The target is a DUF1330 domain-containing protein.

Target sequence: MSAFVIFDVDIHNPERYQDFIREVKPAIESAGARYLARGGPHKVHEGDWSPRRIVLIEFPSVQAWESFYNGPVYQGLKAVRDECSSARLVCVDGLAQ

Starting antibody Fv, numbered sequentially along each chain: VH: QITLKESGPTLVKPTQTLTLTCTFSGFLFTNSDIELSWIRQPPGKALEWLASILADDLTFNNPSLKSRLTVTKDTSKNQVVLTMTNMDPVDTATYYCARTEYDEEDIEVTSIWGQGTLVTVSS VL: DIQMTQSPSSLSTSVGDRVTITCRASQDISSALAWYQQKPGKAPKLLIYAASNLYSGVASRFSGSGSGTDFTFTISSLQPEDVATYFCQQARRSPETFGQGTKLEIK

Here is the predicted structure of the unmutated complex.
């Protein structure tokens, strides 16, 4: 059962963020995940919400995401992202197939 | 076949703004796995990365050139545009457009380059 | 910025000889290093990426090795068509930076 991770990223230092996005892609895909949206255009239809850069990632399960998130590889990458951006992220359990 | 072709003026006077266009073909620039870059080479010197752009309009600029650079795209024309303000004779260089993608093991590869365009800045 | 220093700056050798060019990064770049060939009036051509991966369609006489700060590019048996300038490039840390080049000539 897939899990879906949603990032909303406000980038403060784009050049440092370039380092992050280059390194995180192979790490995400090595964890068995795939990008569904990676900063594509978006439109707010309701609410006073103002997202910046939206990333949507499919993981094989919530457990796969949590193992990756709490692992040393991602935590090292998160340290880089925290230097150059502010992020909100949530993991949503997918529907049964 | 994937191709990149630079176009724009070959002679610019000091203080003027340079505008260069990279026209690409053979791929859709809708995938944020693809990065299009501007890289220059002064005569007899090392290549210097200037700026890059992703399909989602996220841009990266060389900090040494600060606010002189703007990169935009026009997907309807398959074009990426570099604007560089306040040109100086030291900016004389061949300007290249280049494409970075990922290989099958998700390793970055900058394998496609345009032929380049020489821009001379002189009074 | 990460400084890339190549050695030697120029090299003259004979067809069939083994050629070795080195590149040193001012700080650790892991394996995020590429090697390019550039002939006069032409754009760079990618030969090696990720320090040691031979790019598709590149002749097997070209190879690369190294990790961290010290990298080596080798032509096992120099051919006449290999006369060019060779550059390294790091992409570990933005801004990506290039070596100054090694001009390779025959005799």
């Amino acid at each position: 059962m897939s899990a879906f991770v949603i990032f909303d990223v406000d980038i403060h230092n784009p050049e440092r963020y370039q380092d992050f996005i280059r390194e995180v892609k192979p790490a995400i895909e090595s964890a068995g995940a795939r990008y569904l949206a990676r900063g594509g255009p978006h439109k707010v239809h309701e609410g006073d919400w103002s997202p910046r850069r939206i990333v949507l990632i499919e993981f094989p399960s919530v457990q796969a995401w949590e193992s990756f998130y709490n692992g040393p590889v991602y935590q090292g990458l998160k340290a880089v992202r925290d230097e150059c951006s502010s992020a909100r992220l949530v993991c949503v359990d997918g529907l049964a197939q | 076949q994937i191709t990149l072709k630079e176009s724009g003026p070959t002679l610019v006077k000091p203080t003027q703004t340079l505008t260069l266009t990279c026209t690409f073909s053979g791929f859709l620039f809708t995938n944020s796995d693809i990065e299009l870059s501007w890289i220059r080479q002064p005569p007899g010197k090392a290549l210097e990365w200037l700026a890059s752009i992703l399909a989602d309009d996220l841009t990266f600029n060389n900090p040494s050139l600060k606010s002189r650079l703007t990169v935009t795209k026009d997907t309807s024309k398959n074009q990426v545009v570099l604007t560089m303000t306040n040109m100086d004779p030291v900016d004389t260089a061949t300007y290249y457009c280049a494409r970075t993608e990922y290989d099958e093991e998700d390793i970055e590869v900058t394998s496609i380059w345009g032929q380049g365009t020489l821009v001379t800045v002189s009074s | 910025d990460i400084q890339m220093t190549q050695s030697p700056s120029s090299l003259s050798t004979s067809v069939g000889d083994r050629v070795t060019i080195t590149c040193r990064a001012s700080q650790d770049i892991s394996s995020a290093l590429a090697w390019y060939q550039q002939k006069p009036g032409k754009a760079p051509k990618l030969l090696i990426y990720a320090a040691s991966n031979l790019y598709s369609g590149v002749a097997s006489r070209f190879s690369g090795s190294g990790s961290g700060t010290d990298f080596t590019f080798t032509i096992s048996s120099l051919q006449p068509e290999d006369v060019a300038t060779y550059f390294c490039q790091q992409a570990r840390r933005s801004p990506e930076t290039f070596g100054q080049g090694t001009k390779l000539e025959i005799k």

All structures and binding outcomes here are computed predictions; none has been measured.

What does heavy Y102E do in CDR-H3, where the tyrosine rests against target K25?

The substitution is predicted to strengthen binding, and this design becomes the template, the sequence on which further changes are made. The glutamate forms a salt bridge with target K25, while heavy D106 loses its own. Position 102 is probably the better place from which to meet that lysine's charge.

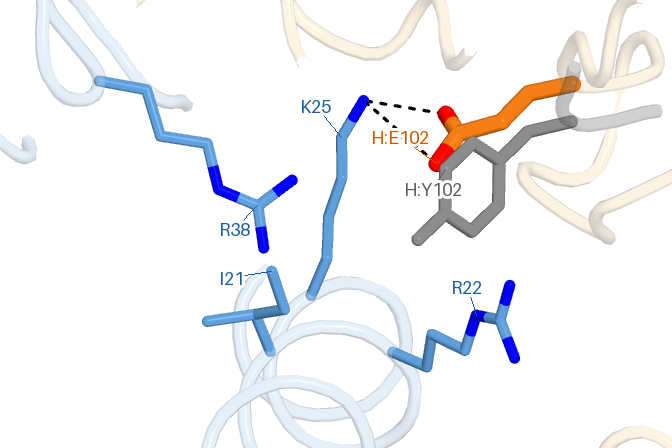
Heavy Y102E near target I21, R22, K25 and R38, with the old side chain in gray, the new one in orange and target residues in blue. These views use one predicted model apiece and draw its polar contacts as dashes; the text goes by what most predictions agree on, which may be fewer bonds.

How does heavy F60M + light S94I fare?

The phenylalanine, in CDR-H2, lies against target P14, Q18 and I21. The serine, in CDR-L3, touches target E15 and hydrogen-bonds to Q18, with a backbone hydrogen bond to D19. Together the substitutions are predicted to weaken binding greatly, so the template stays. No reliable bound structure emerges. Losing either the aromatic ring or the small hydroxyl group could be responsible.

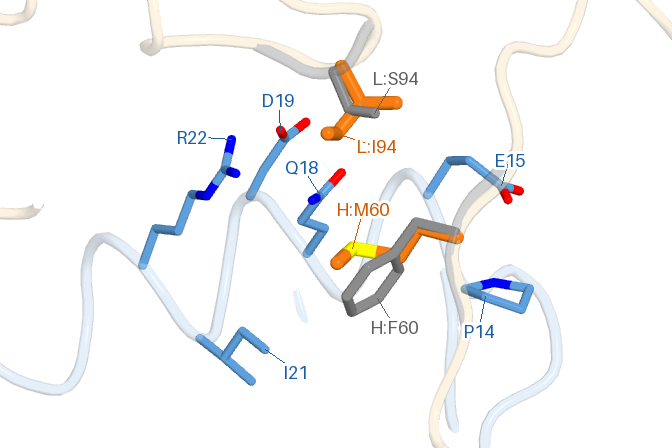
Heavy F60M + light S94I, laid onto the template's pose, with target P14, E15, Q18, D19, I21 and R22.

What about heavy E102W + light S94D?

This design replaces the glutamate paired with target K25 and the serine that meets target E15, Q18 and D19. It is predicted to weaken binding severely and is dropped. Its position on the target is uncertain, but tryptophan cannot make the salt bridge, and aspartate would bring negative charge close to two acidic target residues. Either might explain the loss.

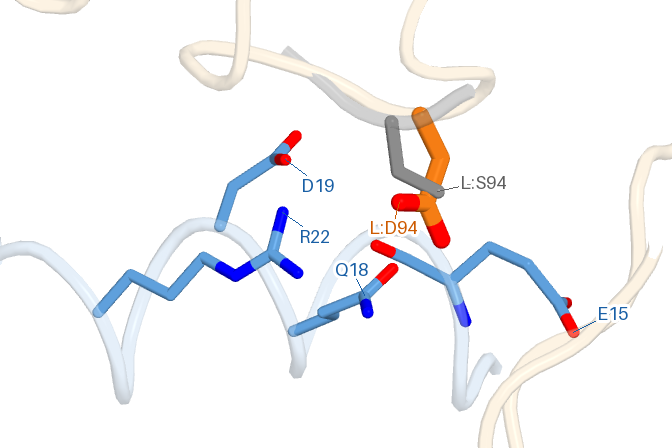
Light S94D, placed on the template's pose, beside target E15, Q18, D19 and R22.

What follows from heavy S32L + light R92P?

The CDR-H1 serine only grazes target R38, whereas the CDR-L3 arginine forms a salt bridge with target E23. The pair is predicted to weaken binding sharply and is not kept. Leucine settles against target Y35 and R38, but proline merely brushes target D19 and R22, and light R93 comes off target R16. The lost charge pair and a constrained loop backbone may outweigh whatever leucine adds.

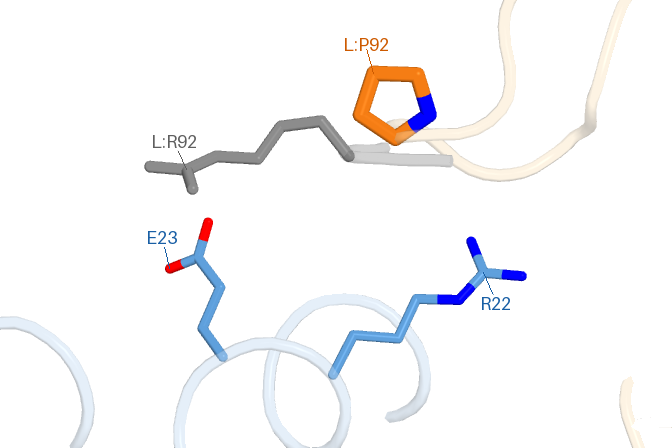
Light R92P with target R22 and E23.

What happens with heavy D56N, at a CDR-H2 aspartate that sits against target G39 and pairs with R53?

This single substitution is predicted to weaken binding greatly, and the template keeps its aspartate. The antibody cannot be placed with confidence. Asparagine is nearly the same size but neutral, which suggests that the negative charge facing target R53 is what matters.

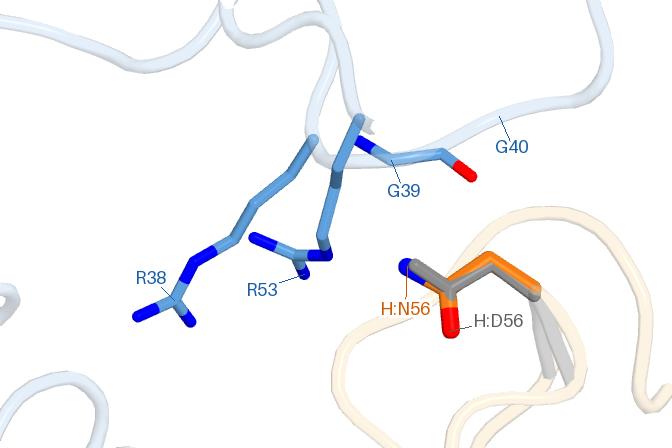
Heavy D56N, overlaid on the template's pose, with target R38, G39, G40 and R53.

And heavy D56F, at the same contact with target G39 and R53?

Phenylalanine is also predicted to weaken binding by a wide margin, and it is set aside. Again there is no dependable structure to read. An aromatic ring can stack on arginine, but here it apparently cannot stand in for the acid, and its bulk may fit poorly beside the target loop.

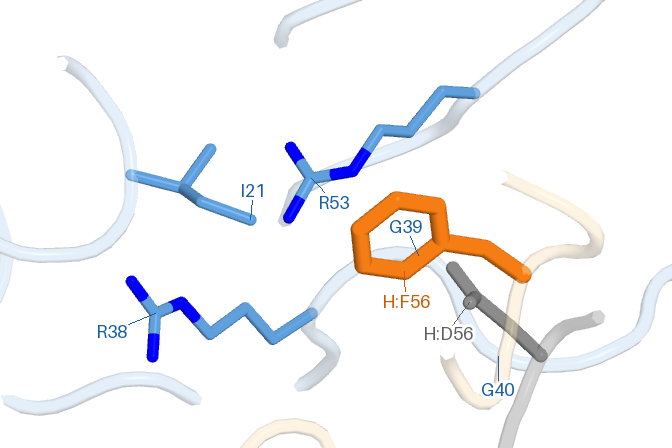
Heavy D56F among target I21, R38, G39, G40 and R53.

How does heavy S52A + light R93Y compare with the template?

The CDR-H2 serine makes marginal contact with target Q18, and the CDR-L3 arginine lies against target R16 despite their like charges. The design is predicted to weaken binding and goes no further. Alanine has no stable contact, while tyrosine only skims target R16, D19 and R22. Any relief from charge repulsion seems too small to repay the lost contacts, though the two substitutions cannot be separated.

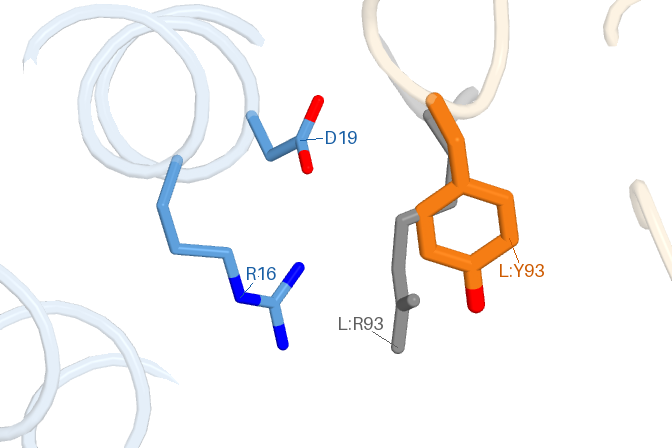
Light R93Y next to target R16 and D19.

What is the effect of heavy D33K + light E96D?

The CDR-H1 aspartate forms salt bridges with target K25 and R38, and the CDR-L3 glutamate forms one with target R22. Binding is predicted to weaken greatly, leaving the template as it is. Light D96 retains its bridge, but heavy K33 finds no steady partner. New contacts, from heavy D106 to target E29 and from the light A91 backbone to target R22, do not compensate. A lysine facing two positive side chains is the likelier cause.

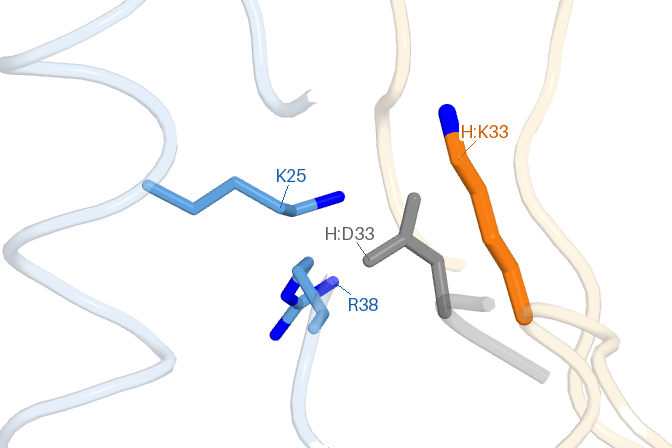
Heavy D33K with target K25 and R38.

What does heavy D56E do to the contact with target G39 and R53?

Predicted binding is about the same, and the template is retained. Glutamate preserves both the packing and the salt bridge. Elsewhere, heavy D106 regains its bridge to target K25, and heavy L58 loses contact with target R53. Set beside asparagine and phenylalanine, this suggests that position 56 needs a negative charge but allows some latitude in length.

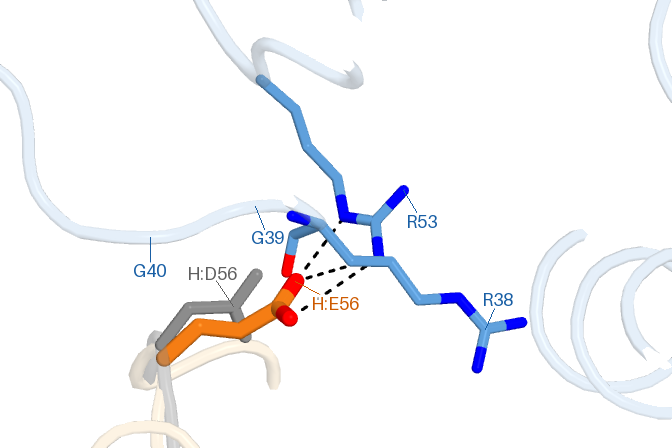
Heavy D56E beside target R38, G39, G40 and R53.

How does light R93G fare, removing the side chain that lies against the like-charged target R16?

It is predicted to weaken binding severely, so arginine stays. With no trustworthy pose, contacts cannot explain the result. Glycine gives up the packing and may also loosen CDR-L3, which carries several other interface residues.

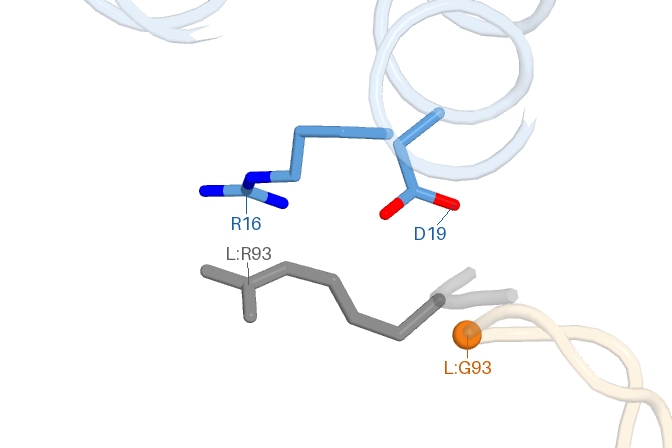
Light R93G near target R16 and D19.

What comes of light R92V, at the arginine paired with target E23?

Valine is predicted to weaken binding and is not adopted. It makes only glancing contact with target D19, although light A91 gains a backbone hydrogen bond to target R22. The cost probably comes from the missing salt bridge, which a short hydrocarbon side chain cannot supply.

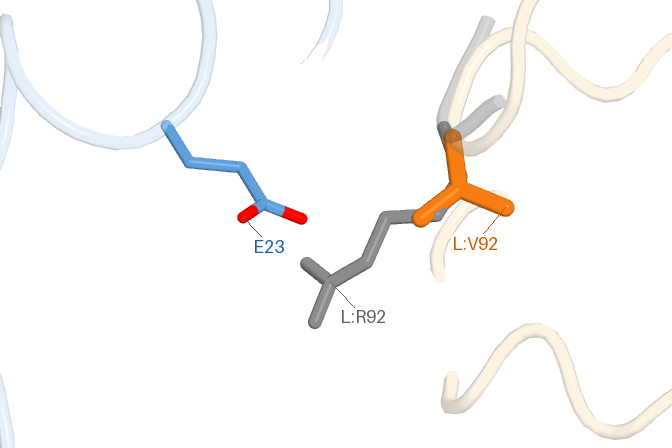
Light R92V with target E23.

What does light S94Q do where the serine touches target E15 and bonds to Q18 and D19?

On its own, this substitution is predicted to weaken binding greatly, and the serine remains. No convincing bound arrangement is found. Glutamine can also make hydrogen bonds, so its greater length may be the difficulty. A tight space would also fit the earlier designs carrying isoleucine or aspartate here.

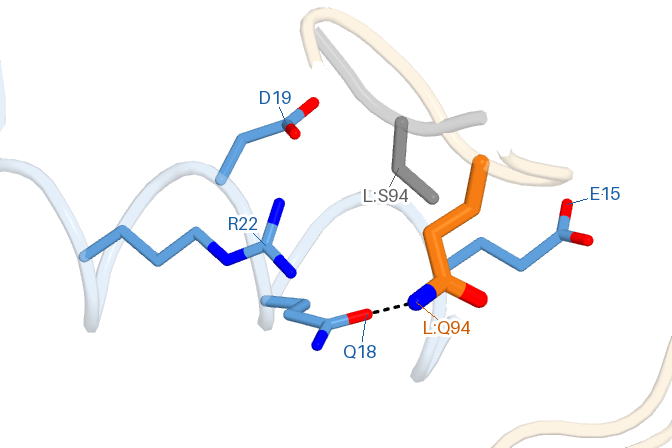
Light S94Q with target E15, Q18, D19 and R22.

What happens with heavy D33V + light A91M?

The aspartate pairs with target K25 and R38, while the CDR-L3 alanine scarcely reaches target R22. This combination is predicted to weaken binding greatly and is discarded. Valine just grazes target R38, which gains a bridge to heavy E102, and methionine makes a backbone hydrogen bond to target R22. Meanwhile, heavy E35 loses its bonds to target Q18 and R22, and light R93 slips off target R16. The damage may therefore reflect a wider disturbance of the polar network.

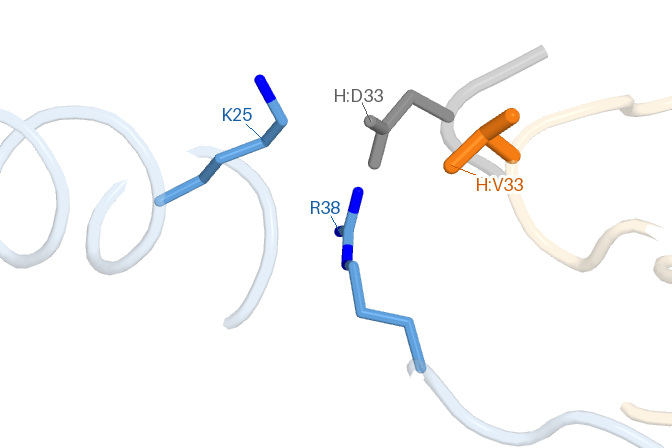
Heavy D33V near target K25 and R38.

How about heavy D33W + heavy N61Y?

The same aspartate, bridged to target K25 and R38, changes along with a CDR-H2 asparagine that has a backbone hydrogen bond to target E15. The pair is predicted to leave binding roughly unchanged, and the template stands. Tryptophan lies against target K25, Y35 and R38, and tyrosine keeps the backbone bond. Broad packing may make up for the lost salt bridges, something neither lysine nor valine offers at position 33.

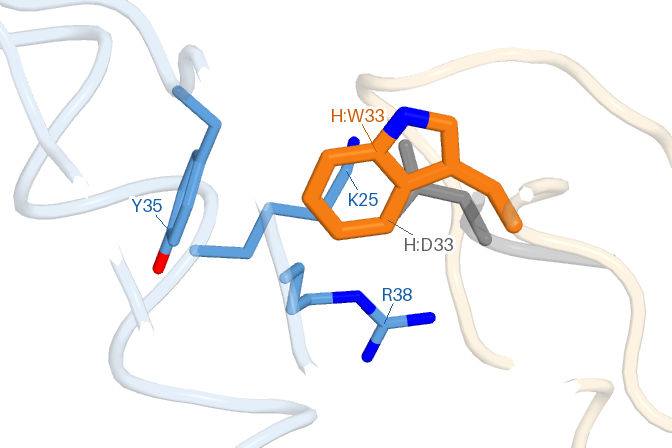
Heavy D33W with target K25, Y35 and R38.

What follows from light A91P, at the alanine on the edge of contact with target R22?

Proline is predicted to weaken binding, so alanine is kept. A backbone hydrogen bond to target R22 appears, but heavy L58 leaves target R53 and light R93 leaves target R16. The rigid ring may reshape the loop enough to shift how the antibody sits.

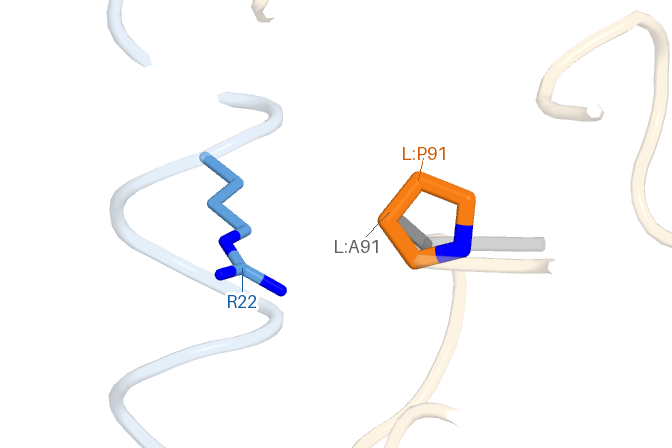
Light A91P beside target R22.

What is the effect of light R92K + light E96D, where the arginine pairs with target E23 and the glutamate with target R22?

This design is predicted to strengthen binding and becomes the new template. Both salt bridges persist, while heavy D33 stops packing against target K25 and heavy K66 loses a bridge to target E15. These contacts do not explain the gain. Shorter side chains of the same charge may fit the helix more comfortably, but neither substitution can be credited alone.

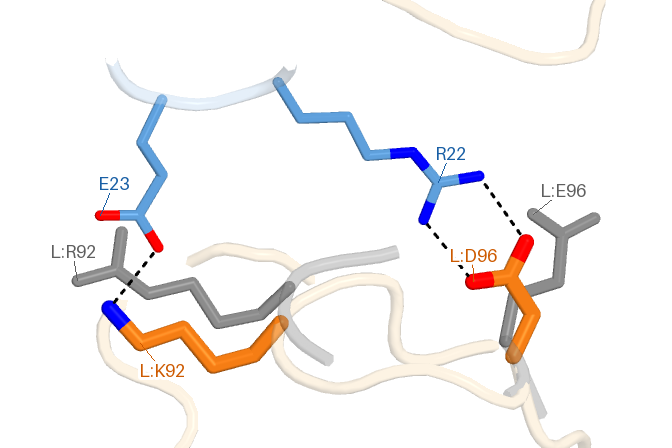
Light R92K + light E96D with target R22 and E23.

How does heavy E105R + heavy D106K fare in CDR-H3?

The glutamate hardly reaches target P26, and the aspartate rests against target P26 and E29, close to the latter's negative charge. Reversing both charges is predicted to strengthen binding, and the template takes on both. Arginine brushes target P26 and E29, while lysine lies along target K25, P26 and E29. Heavy E102 gains a bridge to target R38 and heavy E108 one to target K25, as heavy D33 and E35 lose theirs to target K25 and R22, respectively. Relief of repulsion near target E29 is a plausible reason, though no salt bridge to it appears.

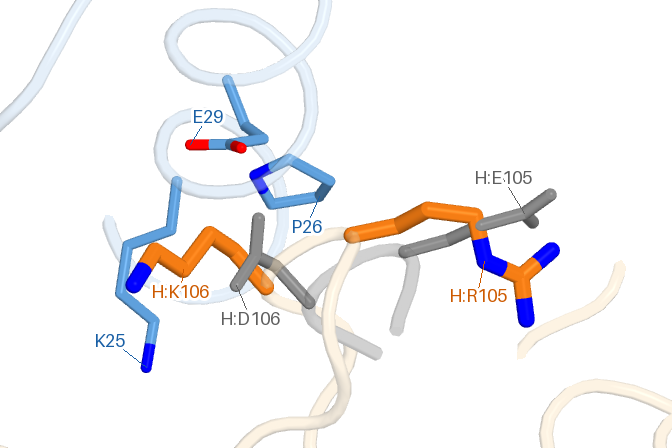
Heavy E105R + heavy D106K beside target K25, P26 and E29.

What comes of heavy L58I + light S94H?

The CDR-H2 leucine nestles against target I11, Y17 and R53, and the serine still meets target E15, Q18 and D19. The combination is predicted to weaken binding sharply and is not carried forward. Its pose is unresolved. Histidine fits the pattern of larger residues faring poorly at light 94, although isoleucine's different branching could contribute.

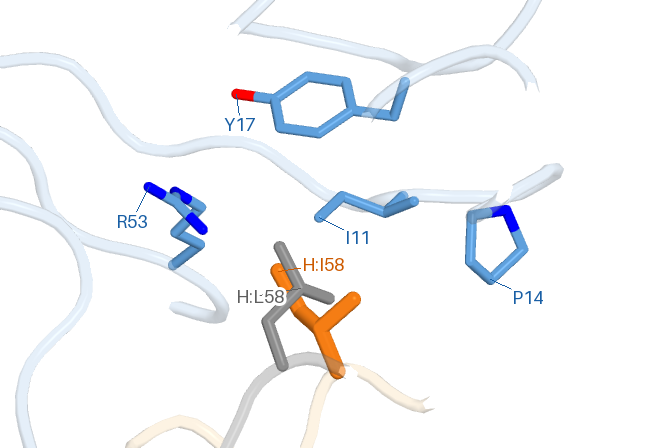
Heavy L58I among target I11, P14, Y17 and R53.

Which design comes out best overall?

It is the template carrying heavy Y102E + E105R + D106K and light R92K + E96D. It is predicted to bind far more strongly than the starting antibody, and its interface is modelled with confidence.

Final sequence: VH: QITLKESGPTLVKPTQTLTLTCTFSGFLFTNSDIELSWIRQPPGKALEWLASILADDLTFNNPSLKSRLTVTKDTSKNQVVLTMTNMDPVDTATYYCARTEEDERKIEVTSIWGQGTLVTVSS VL: DIQMTQSPSSLSTSVGDRVTITCRASQDISSALAWYQQKPGKAPKLLIYAASNLYSGVASRFSGSGSGTDFTFTISSLQPEDVATYFCQQAKRSPDTFGQGTKLEIK

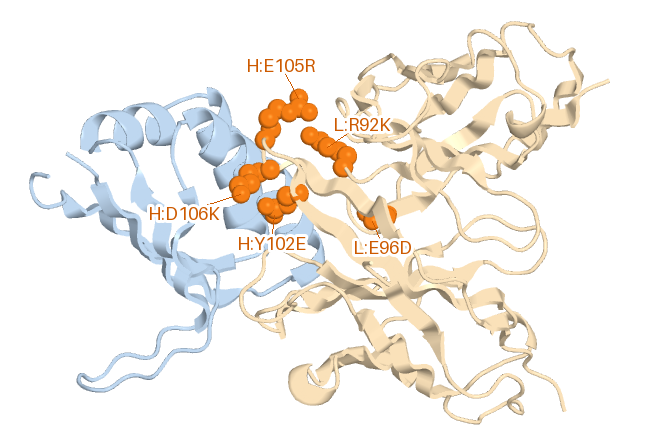
The final complex, with the target in pale blue, the antibody in pale orange and side chains that differ from the start as orange spheres.

What does this target want from a binder?

The predictions favor acids facing its basic residues: heavy 56, as aspartate or glutamate, at target R53; heavy E102 at target K25 and R38; heavy E108 at target R22 and K25; and light D96 at target R22. Heavy D33 also pairs with target R38, though tryptophan appears tolerable there. Positive side chains are favored at light 92, opposite target E23, and at heavy 105 and 106, taken together, near target E29.

The best model also keeps hydrophobic packing from heavy L58 on target I11 and Y17 and from heavy F60 around target P14 and Q18. Light 94 is best left a small, hydrogen-bonding serine, and light 93 an arginine that lies against target R16 and pairs with D19. The predictions argue against neutralizing heavy 56 or light 92, enlarging light 94, putting glycine or proline into the tested CDR-L3 positions and, less certainly, placing lysine or valine at heavy 33.